The target was phytoene synthase from Sphingomonadales, an enzyme of carotenoid biosynthesis. Its sequence, which may represent a single domain, was: MNAVLDLDPPTRLAIAYARSDIRSAFALLLQIDNRFADILRNSREPMIAQIKMAWWREAFASAAETRPKGEPLLQALNETGGRIPLSALEALASAWEHLLGHEQFSQEAIDTHSELRAEAIFKTYATWMGSMDDMHPIGRSWAFETLRMGFPERFADCTMPSAPLPKARALRPLSILTMSVRTGSGLRLILHALTGV

The binding site was a largely hydrophobic helical surface bordered by charged residues and a loop. All structures and binding effects described here were computed, and none was measured.

The binder was a nanobody of 121 residues, numbered sequentially along the chain, with the starting sequence: QVQLVESGGGMVQPGGSLRLSCAASGFTFRSSWMSWVRRAPGKGPEWVSVIWSFTTKASYADSVEGRFTISRDNAKNTLYLQMNSLKPEDTALYYCARIDGPDSFPGGDYWGQGTQVTVSS

Computed backbone of the complex, before any changes:
Amino acid sequence: MNAVLDLDPPTRLAIAYARSDIRSAFALLLQIDNRFADILRNSREPMIAQIKMAWWREAFASAAETRPKGEPLLQALNETGGRIPLSALEALASAWEHLLGHEQFSQEAIDTHSELRAEAIFKTYATWMGSMDDMHPIGRSWAFETLRMGFPERFADCTMPSAPLPKARALRPLSILTMSVRTGSGLRLILHALTGV
Amino acid sequence: QVQLVESGGGMVQPGGSLRLSCAASGFTFRSSWMSWVRRAPGKGPEWVSVIWSFTTKASYADSVEGRFTISRDNAKNTLYLQMNSLKPEDTALYYCARIDGPDSFPGGDYWGQGTQVTVSS
Repeated sequence: MNAVLDLDPPTRLAIAYARSDIRSAFALLLQIDNRFADILRNSREPMIAQIKMAWWREAFASAAETRPKGEPLLQALNETGGRIPLSALEALASAWEHLLGHEQFSQEAIDTHSELRAEAIFKTYATWMGSMDDMHPIGRSWAFETLRMGFPERFADCTMPSAPLPKARALRPLSILTMSVRTGSGLRLILHALTGV
Repeated sequence: QVQLVESGGGMVQPGGSLRLSCAASGFTFRSSWMSWVRRAPGKGPEWVSVIWSFTTKASYADSVEGRFTISRDNAKNTLYLQMNSLKPEDTALYYCARIDGPDSFPGGDYWGQGTQVTVSS
């Protein structure tokens, strides 16, 4: 099964705009992010979800040759040749672990989650592009909105400031991700992807 | 082919002890998470314990913590469950399971045939 096809169309669009030498690594980060969201969504007991997250952490920290062979995302990780830093994978795991055990997400939990996903995904991508720009503000905004969309029953009166989109073409995948949660229009998103505005 | 063979079950009085074994073959045992799952009469499967790869780190269901100990011998490709202070509610068919990925947890991708544990007064 092609795990990229499990990502929603806006996310696939963002991946398509990534530079070819890091496109598979970027897709993999987003696939792992989605898999961790599924752990939270599908696990009825926090302890079971915590154990699943521990499994992933052990696999990330393990040498490639010792990783389980039956998990496609781990095989994809082996094929990136270390392109994704361990710290990014650990930040991503920490982001989702921070939400375990909460029937309602507090503002503090959402802030911490959003910061860690911005660190894992948006900062990592910007670093690959050689950008010195701080992508955490748009990354937090993206993480907040995707979390709210994915878990609407668990949100109370929580907020997250929006931030300006980056204009650089190299950062277009990040602006596509972020625009996709600001507009309900597929046409508007495609126009943004093409033009940057 | 993956094979898991459980043994060591039997009848015991409340408060007694049993040690279950699971002989594994057909995969790299030391790099797999392994678990015990049980099925009591009239109930669905219940996760009991899991042990991490390469280590003695383990987690337990609340109902057995403090009484059961999971362990592994990677040289013998064998998983163990030491069950102490047994209660009638521990009566179940106990399965050894390999965890090949987190989506199959708390169960597993492969199960043995099971070994019966009966705790009766």

On the target, the helical surface comprised M47, I48, I51, K52, A54, W55, W56, E58 and T66, and the loop ran from R67 to E71. In the starting model, W33 of the binder's CDR1 lay against target I51, A54, W55 and E58, while framework W47 covered target M47, I48 and I51. CDR2 reached from target I51 to T66, and CDR3 rested on I48, I51, K52, W55 and W56. Each variant was made from, and compared with, the best design at that point, termed the parent sequence.

The CDR3 mutations P102Y/D103W gave a predicted regression from the parent sequence. P102 had rested against target K52, W55 and W56, and D103 had formed a salt bridge with target R35 while lying near the like charge of E71. The variant could not be placed reliably. Crowding by two aromatic rings or loss of the salt bridge may have been responsible, but the effects could not be separated.

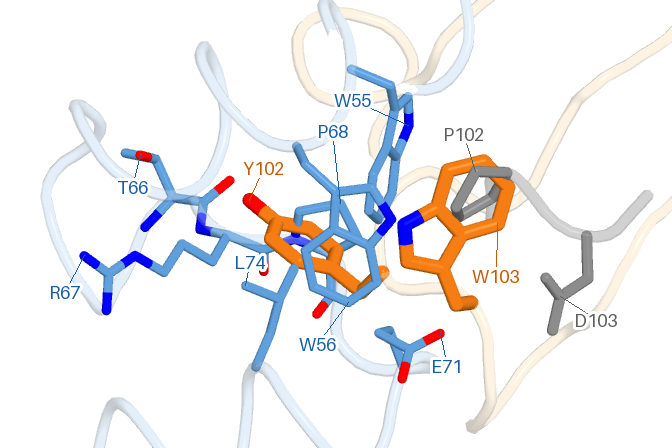
P102Y/D103W laid onto the parent pose near target W55, W56, P68 and E71, with old side chains in gray, new ones in orange and target residues in blue. These views use one predicted model apiece and draw its polar contacts as dashes; some don't hold up in repeat predictions, and the text doesn't count them.

F54A, in CDR2, appeared to boost predicted binding and was carried forward. The phenylalanine had leaned on target T66, whereas the alanine only grazed E58. The contacts alone did not explain the gain, although the large ring may have been awkward to accommodate at this edge of the site.

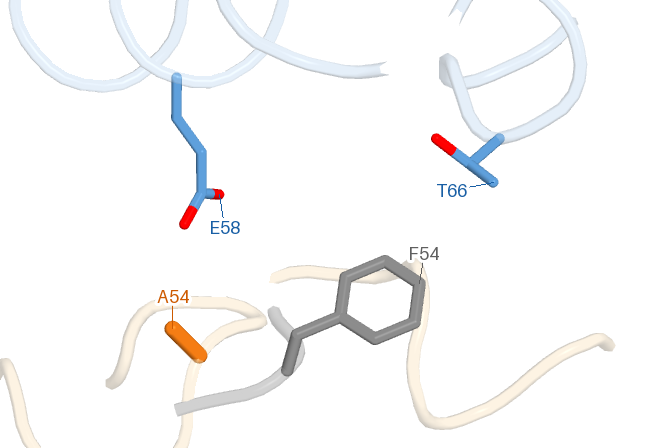
Binder mutation F54A with target E58 and T66.

For P102W, the computed verdict was a severely impaired binder. Proline had fitted against target K52, W55 and W56, but with tryptophan no dependable pose emerged. A bulky indole probably could not occupy the space of the compact proline ring, whose restraint on the CDR3 backbone was also removed.

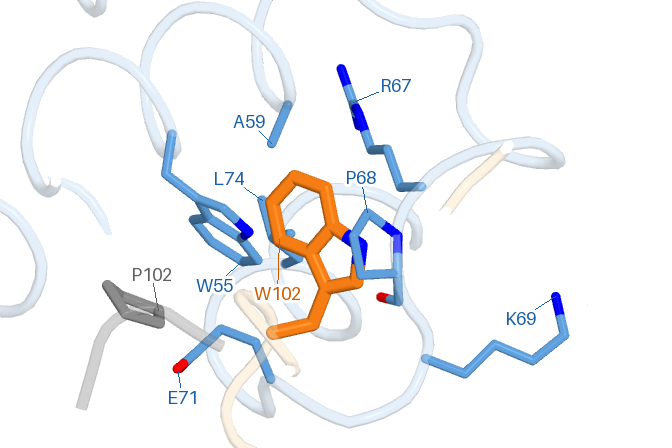
P102W laid onto the parent pose, with target W55, A59, P68 and E71.

D100I/F105I, both in CDR3, was a predicted improvement and became the parent sequence. Position 100 remained in marginal contact with target W55 and the loop. I105 kept the phenylalanine's contacts with target I51 and K52 but exchanged I48 for W55. Elsewhere, binder P102 lost its contact with K52, and D103 no longer lay near target E71. Better aliphatic packing and reduced charge repulsion were both plausible causes, and neither mutation could be credited alone.

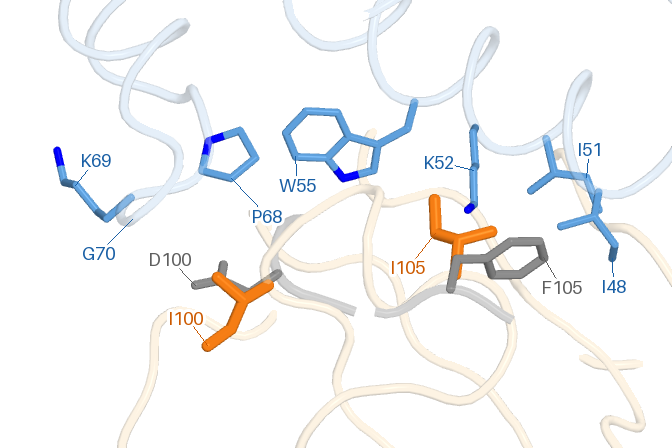
D100I/F105I with target I48, I51, K52, W55 and P68 to G70.

On this new background, P102W again appeared to compromise predicted binding severely. The proline had been seated against target W55 and W56, and its replacement left the binder without a reliable placement. The neighbouring mutations had evidently not made the position any more tolerant of a large ring.

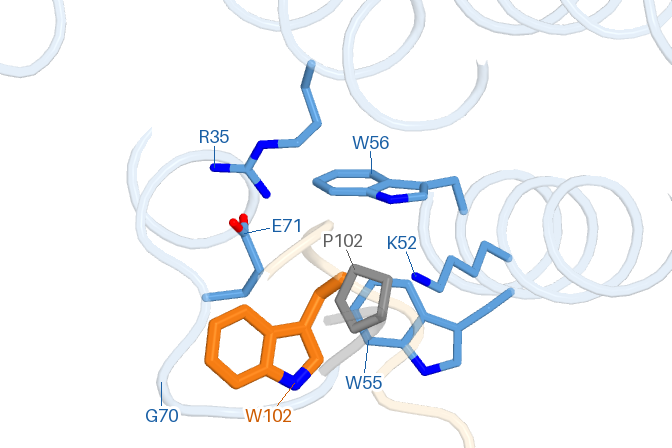
P102W with target R35, K52, W55, W56 and E71.

The CDR1 variant S31N was predicted to be an equivalent binder and was not retained. Serine had formed a hydrogen bond to the backbone of target T66, whereas asparagine rested against the same residue. One modest interaction seemed to have compensated for the other.

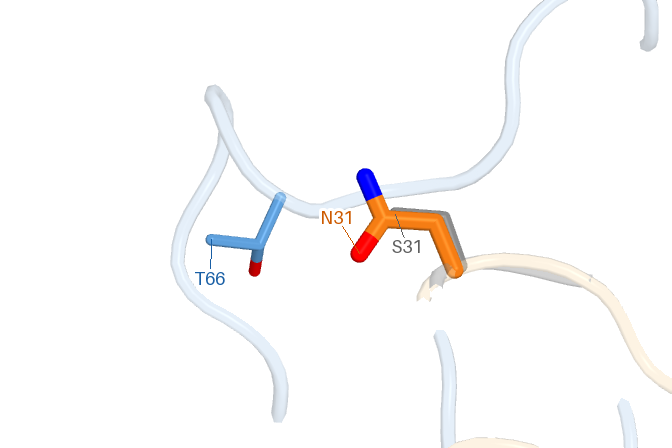
S31N beside target T66.

A54K, in the binder's CDR2, brought essentially no predicted change from the parent sequence, which was kept. By this stage the alanine lay against target E58 and hydrogen-bonded to it through its own backbone. Lysine preserved both interactions, touched target S62 and added a hydrogen bond to the backbone of T66. The cost of ordering and partly desolvating a long, charged side chain may have cancelled these additions.

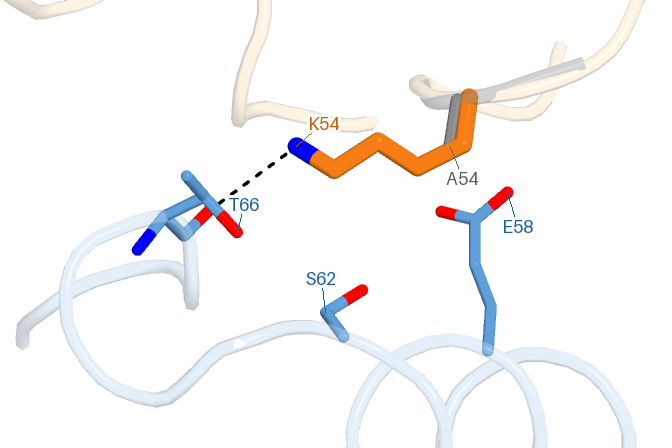
Binder mutation A54K with target E58, S62 and T66.

P106W, in CDR3, appeared to weaken modelled binding greatly. The proline had sat against target I48, and no credible pose was found for the variant. As at position 102, the likely causes were excess bulk against the helix, a change in loop shape, or both.

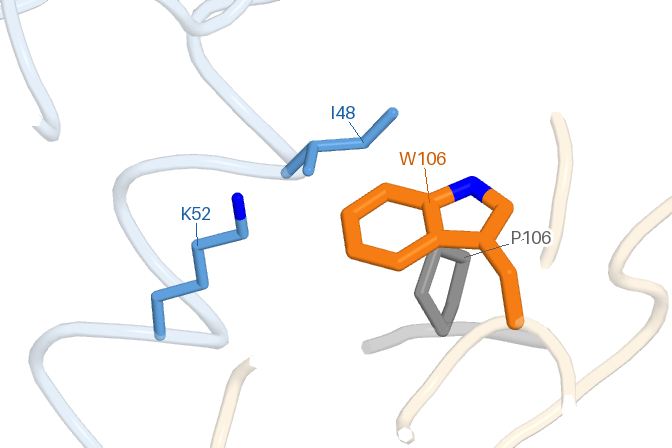
P106W with target I48 and K52.

The verdict on S32Y, in CDR1, was an improved binder by prediction, and the mutation entered the parent sequence. Serine had made no consistent contact with the target. Tyrosine lay against P68 and formed a hydrogen bond to the backbone of K69, while binder P102 regained its contact with target K52. Aromatic rings pack well on proline and exposed loop backbone offers polar partners, so tyrosine probably suited this loop on both counts.

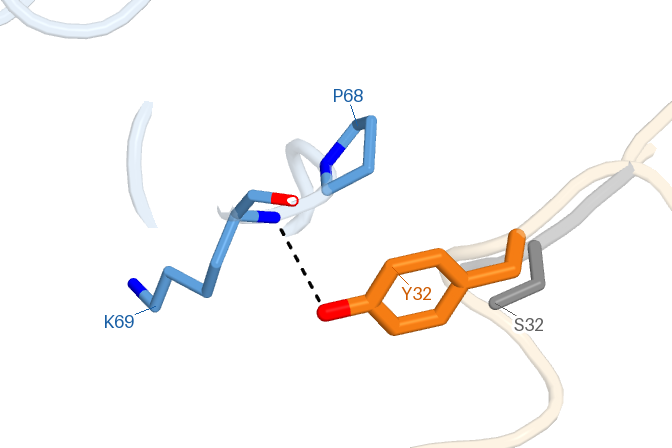
S32Y with target P68 and K69.

At the adjacent position, W33V produced a large predicted regression. The tryptophan had spanned target I51, A54 and W55 and hydrogen-bonded to E58, and without it the complex could not be modelled with confidence. Valine is hydrophobic, but presumably lacked the reach to cover this surface, and its side chain has no hydrogen-bond donor.

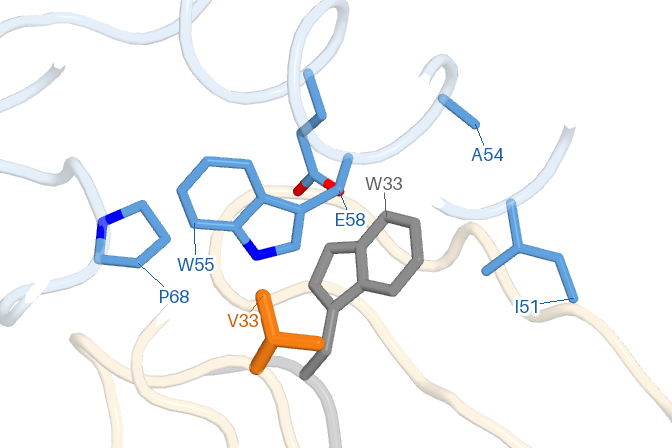
W33V with target I51, A54, W55 and E58.

The CDR3 pair P102L/I105L appeared to compromise computed binding heavily. L102 kept target K52 and W56 and reached R35 and I39, but gave up W55. L105 held target K52 and W55 but lost I51, a contact that binder W33 also lost. These changes suggested that the binder had loosened its hold on the hydrophobic centre of the site, although the share of each mutation was unknown.

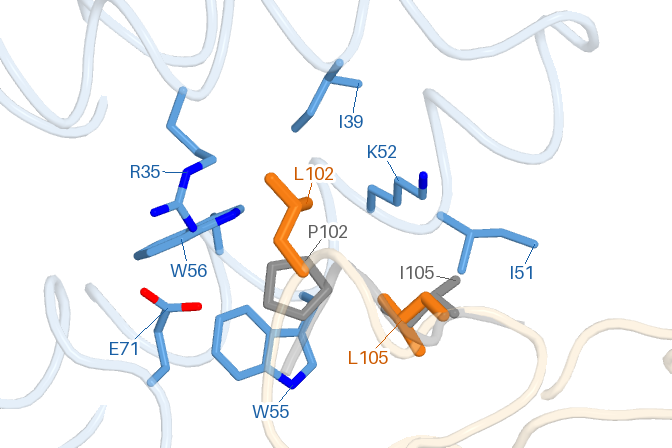
P102L/I105L with target R35, I39, I51, K52, W55 and W56.

W52K/I99T, spanning CDR2 and CDR3, was predicted to fall far below the parent sequence. Binder W52 had covered target I51, A54 and E58, whereas the lysine merely brushed the latter two. T99 lost the isoleucine's slight contact with target W55. Binder V50 also parted from I51, while I100 gained a contact with target G70. Bringing two polar side chains to a hydrophobic surface was a plausible cause, and placing a positive charge near E58 yielded no salt bridge in return.

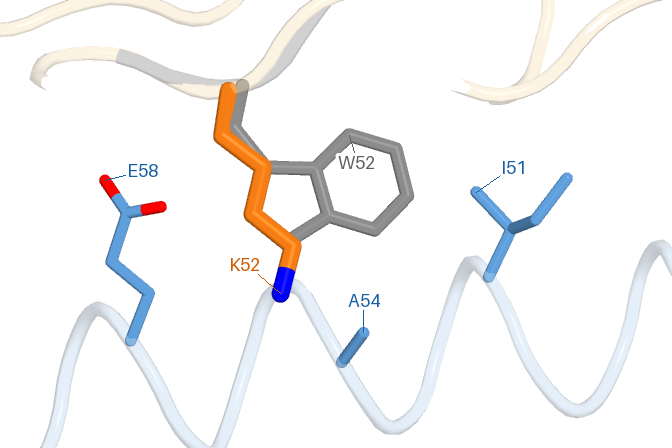
Binder mutation W52K with target I51, A54 and E58.

S31G/G101A appeared to reduce predicted binding. In CDR1, glycine gave up the hydrogen bond to the backbone of target T66 and only skimmed T66 and P68. In CDR3, alanine settled against target E71, where glycine had lightly touched W55 and E71. Either the lost bond or the altered flexibility of the two loops could have accounted for the decline.

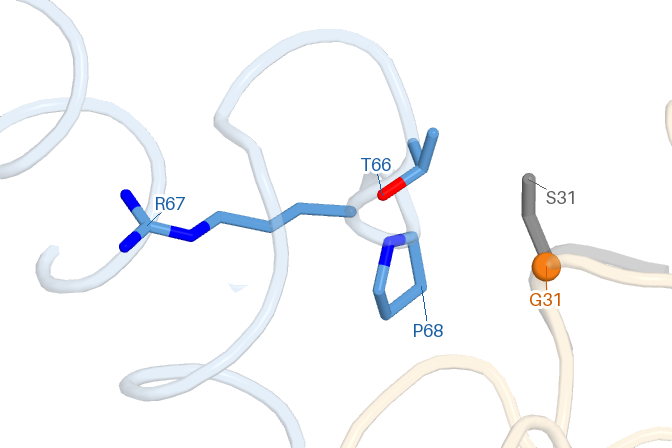
S31G with target T66, R67 and P68.

W33I, in CDR1, appeared to weaken modelled binding drastically. Whereas tryptophan had covered target I51, A54 and W55 and formed a hydrogen bond to E58, the isoleucine variant adopted no trustworthy pose. Together with the valine result, this suggested that hydrophobicity alone was insufficient, and that the position depended on the broad face of the indole, its hydrogen-bond donor, or both.

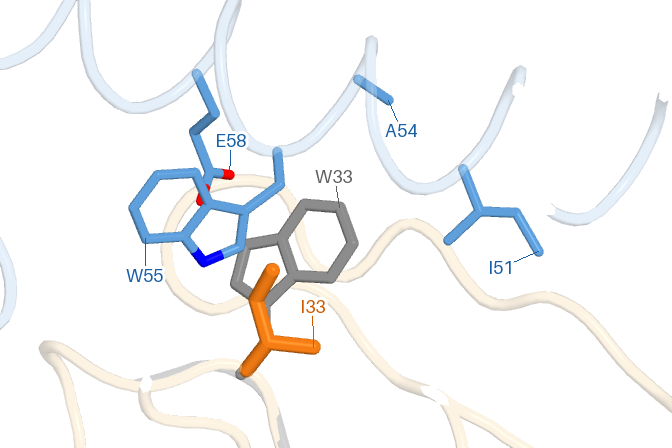
W33I laid onto the parent pose, with target I51, A54, W55 and E58.

For V50A/G101R, the prediction was an impaired binder. Shortening V50 in CDR2 removed its contact with target I51. R101, in CDR3, lay along target G70 and E71 without forming a salt bridge, where glycine had only grazed W55 and E71. Binder I100 gained G70, and P102 exchanged target K52 for E71. The added loop contacts apparently did not repay the losses on the helix, though replacing the glycine may have carried its own cost.

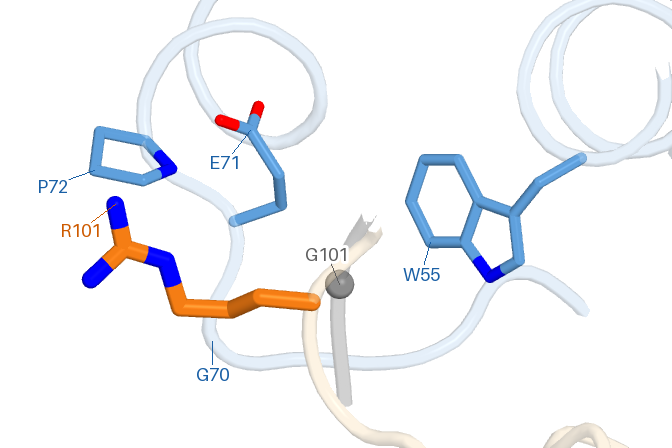
G101R with target W55, G70, E71 and P72.

W52M, in the binder's CDR2, gave no appreciable predicted change from the parent sequence and was not adopted. Tryptophan had lain across target I51, A54 and E58, while methionine made only glancing contact with A54 and E58. Lysine had given up the same contacts, so their loss alone was unlikely to explain the steep decline of W52K/I99T. That decline more probably reflected the introduced charge, the mutation at position 99 or the accompanying separation of binder V50 from target I51.

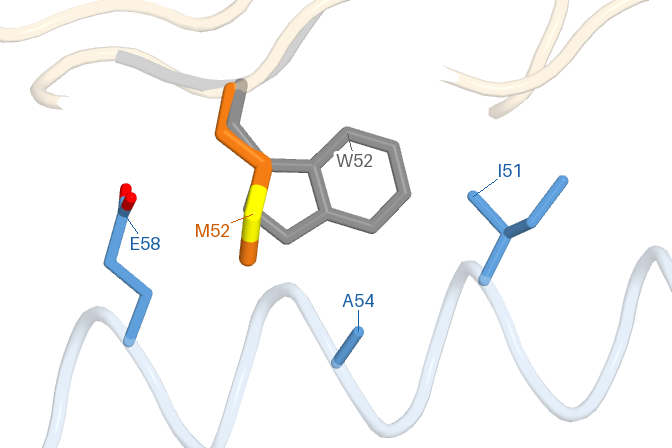
Binder mutation W52M with target I51, A54 and E58.

The best design overall carried S32Y/F54A/D100I/F105I. It was predicted to bind far better than the starting nanobody, and its interface was modelled with confidence. Its sequence was: QVQLVESGGGMVQPGGSLRLSCAASGFTFRSYWMSWVRRAPGKGPEWVSVIWSATTKASYADSVEGRFTISRDNAKNTLYLQMNSLKPEDTALYYCARIIGPDSIPGGDYWGQGTQVTVSS

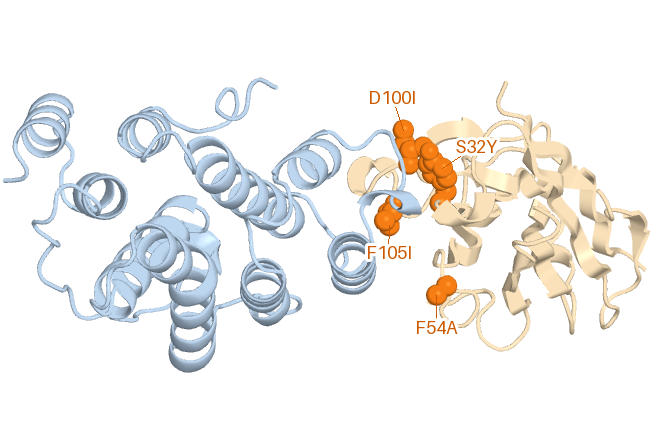
The whole final complex, with the target in pale blue, the binder in pale orange and the side chains of S32Y/F54A/D100I/F105I as orange spheres.

Taken together, the predictions favoured a binder that closely covered the hydrophobic helical surface around target I51 and W55. Binder W33 was central, combining a broad aromatic face with a hydrogen bond to target E58. In CDR3, the preferred residues were proline at 102 against target K52, W55 and W56, proline at 106 against I48, and isoleucine at 105, which was favoured jointly with isoleucine at 100. Binder W47, V50 and S59 completed the cover of target I51, although none was varied alone, and position 52 accepted either tryptophan or methionine.

At the rim of the site, the models favoured tyrosine at binder position 32 to engage target P68 and the backbone of K69. Serine or asparagine served at position 31, and alanine or lysine was preferable to phenylalanine at 54. The predictions argued against large aromatic side chains in place of the CDR3 prolines, smaller aliphatic residues at position 33, and combinations of mutations that loosened the binder's hold on target I51, even when they added contacts at the periphery.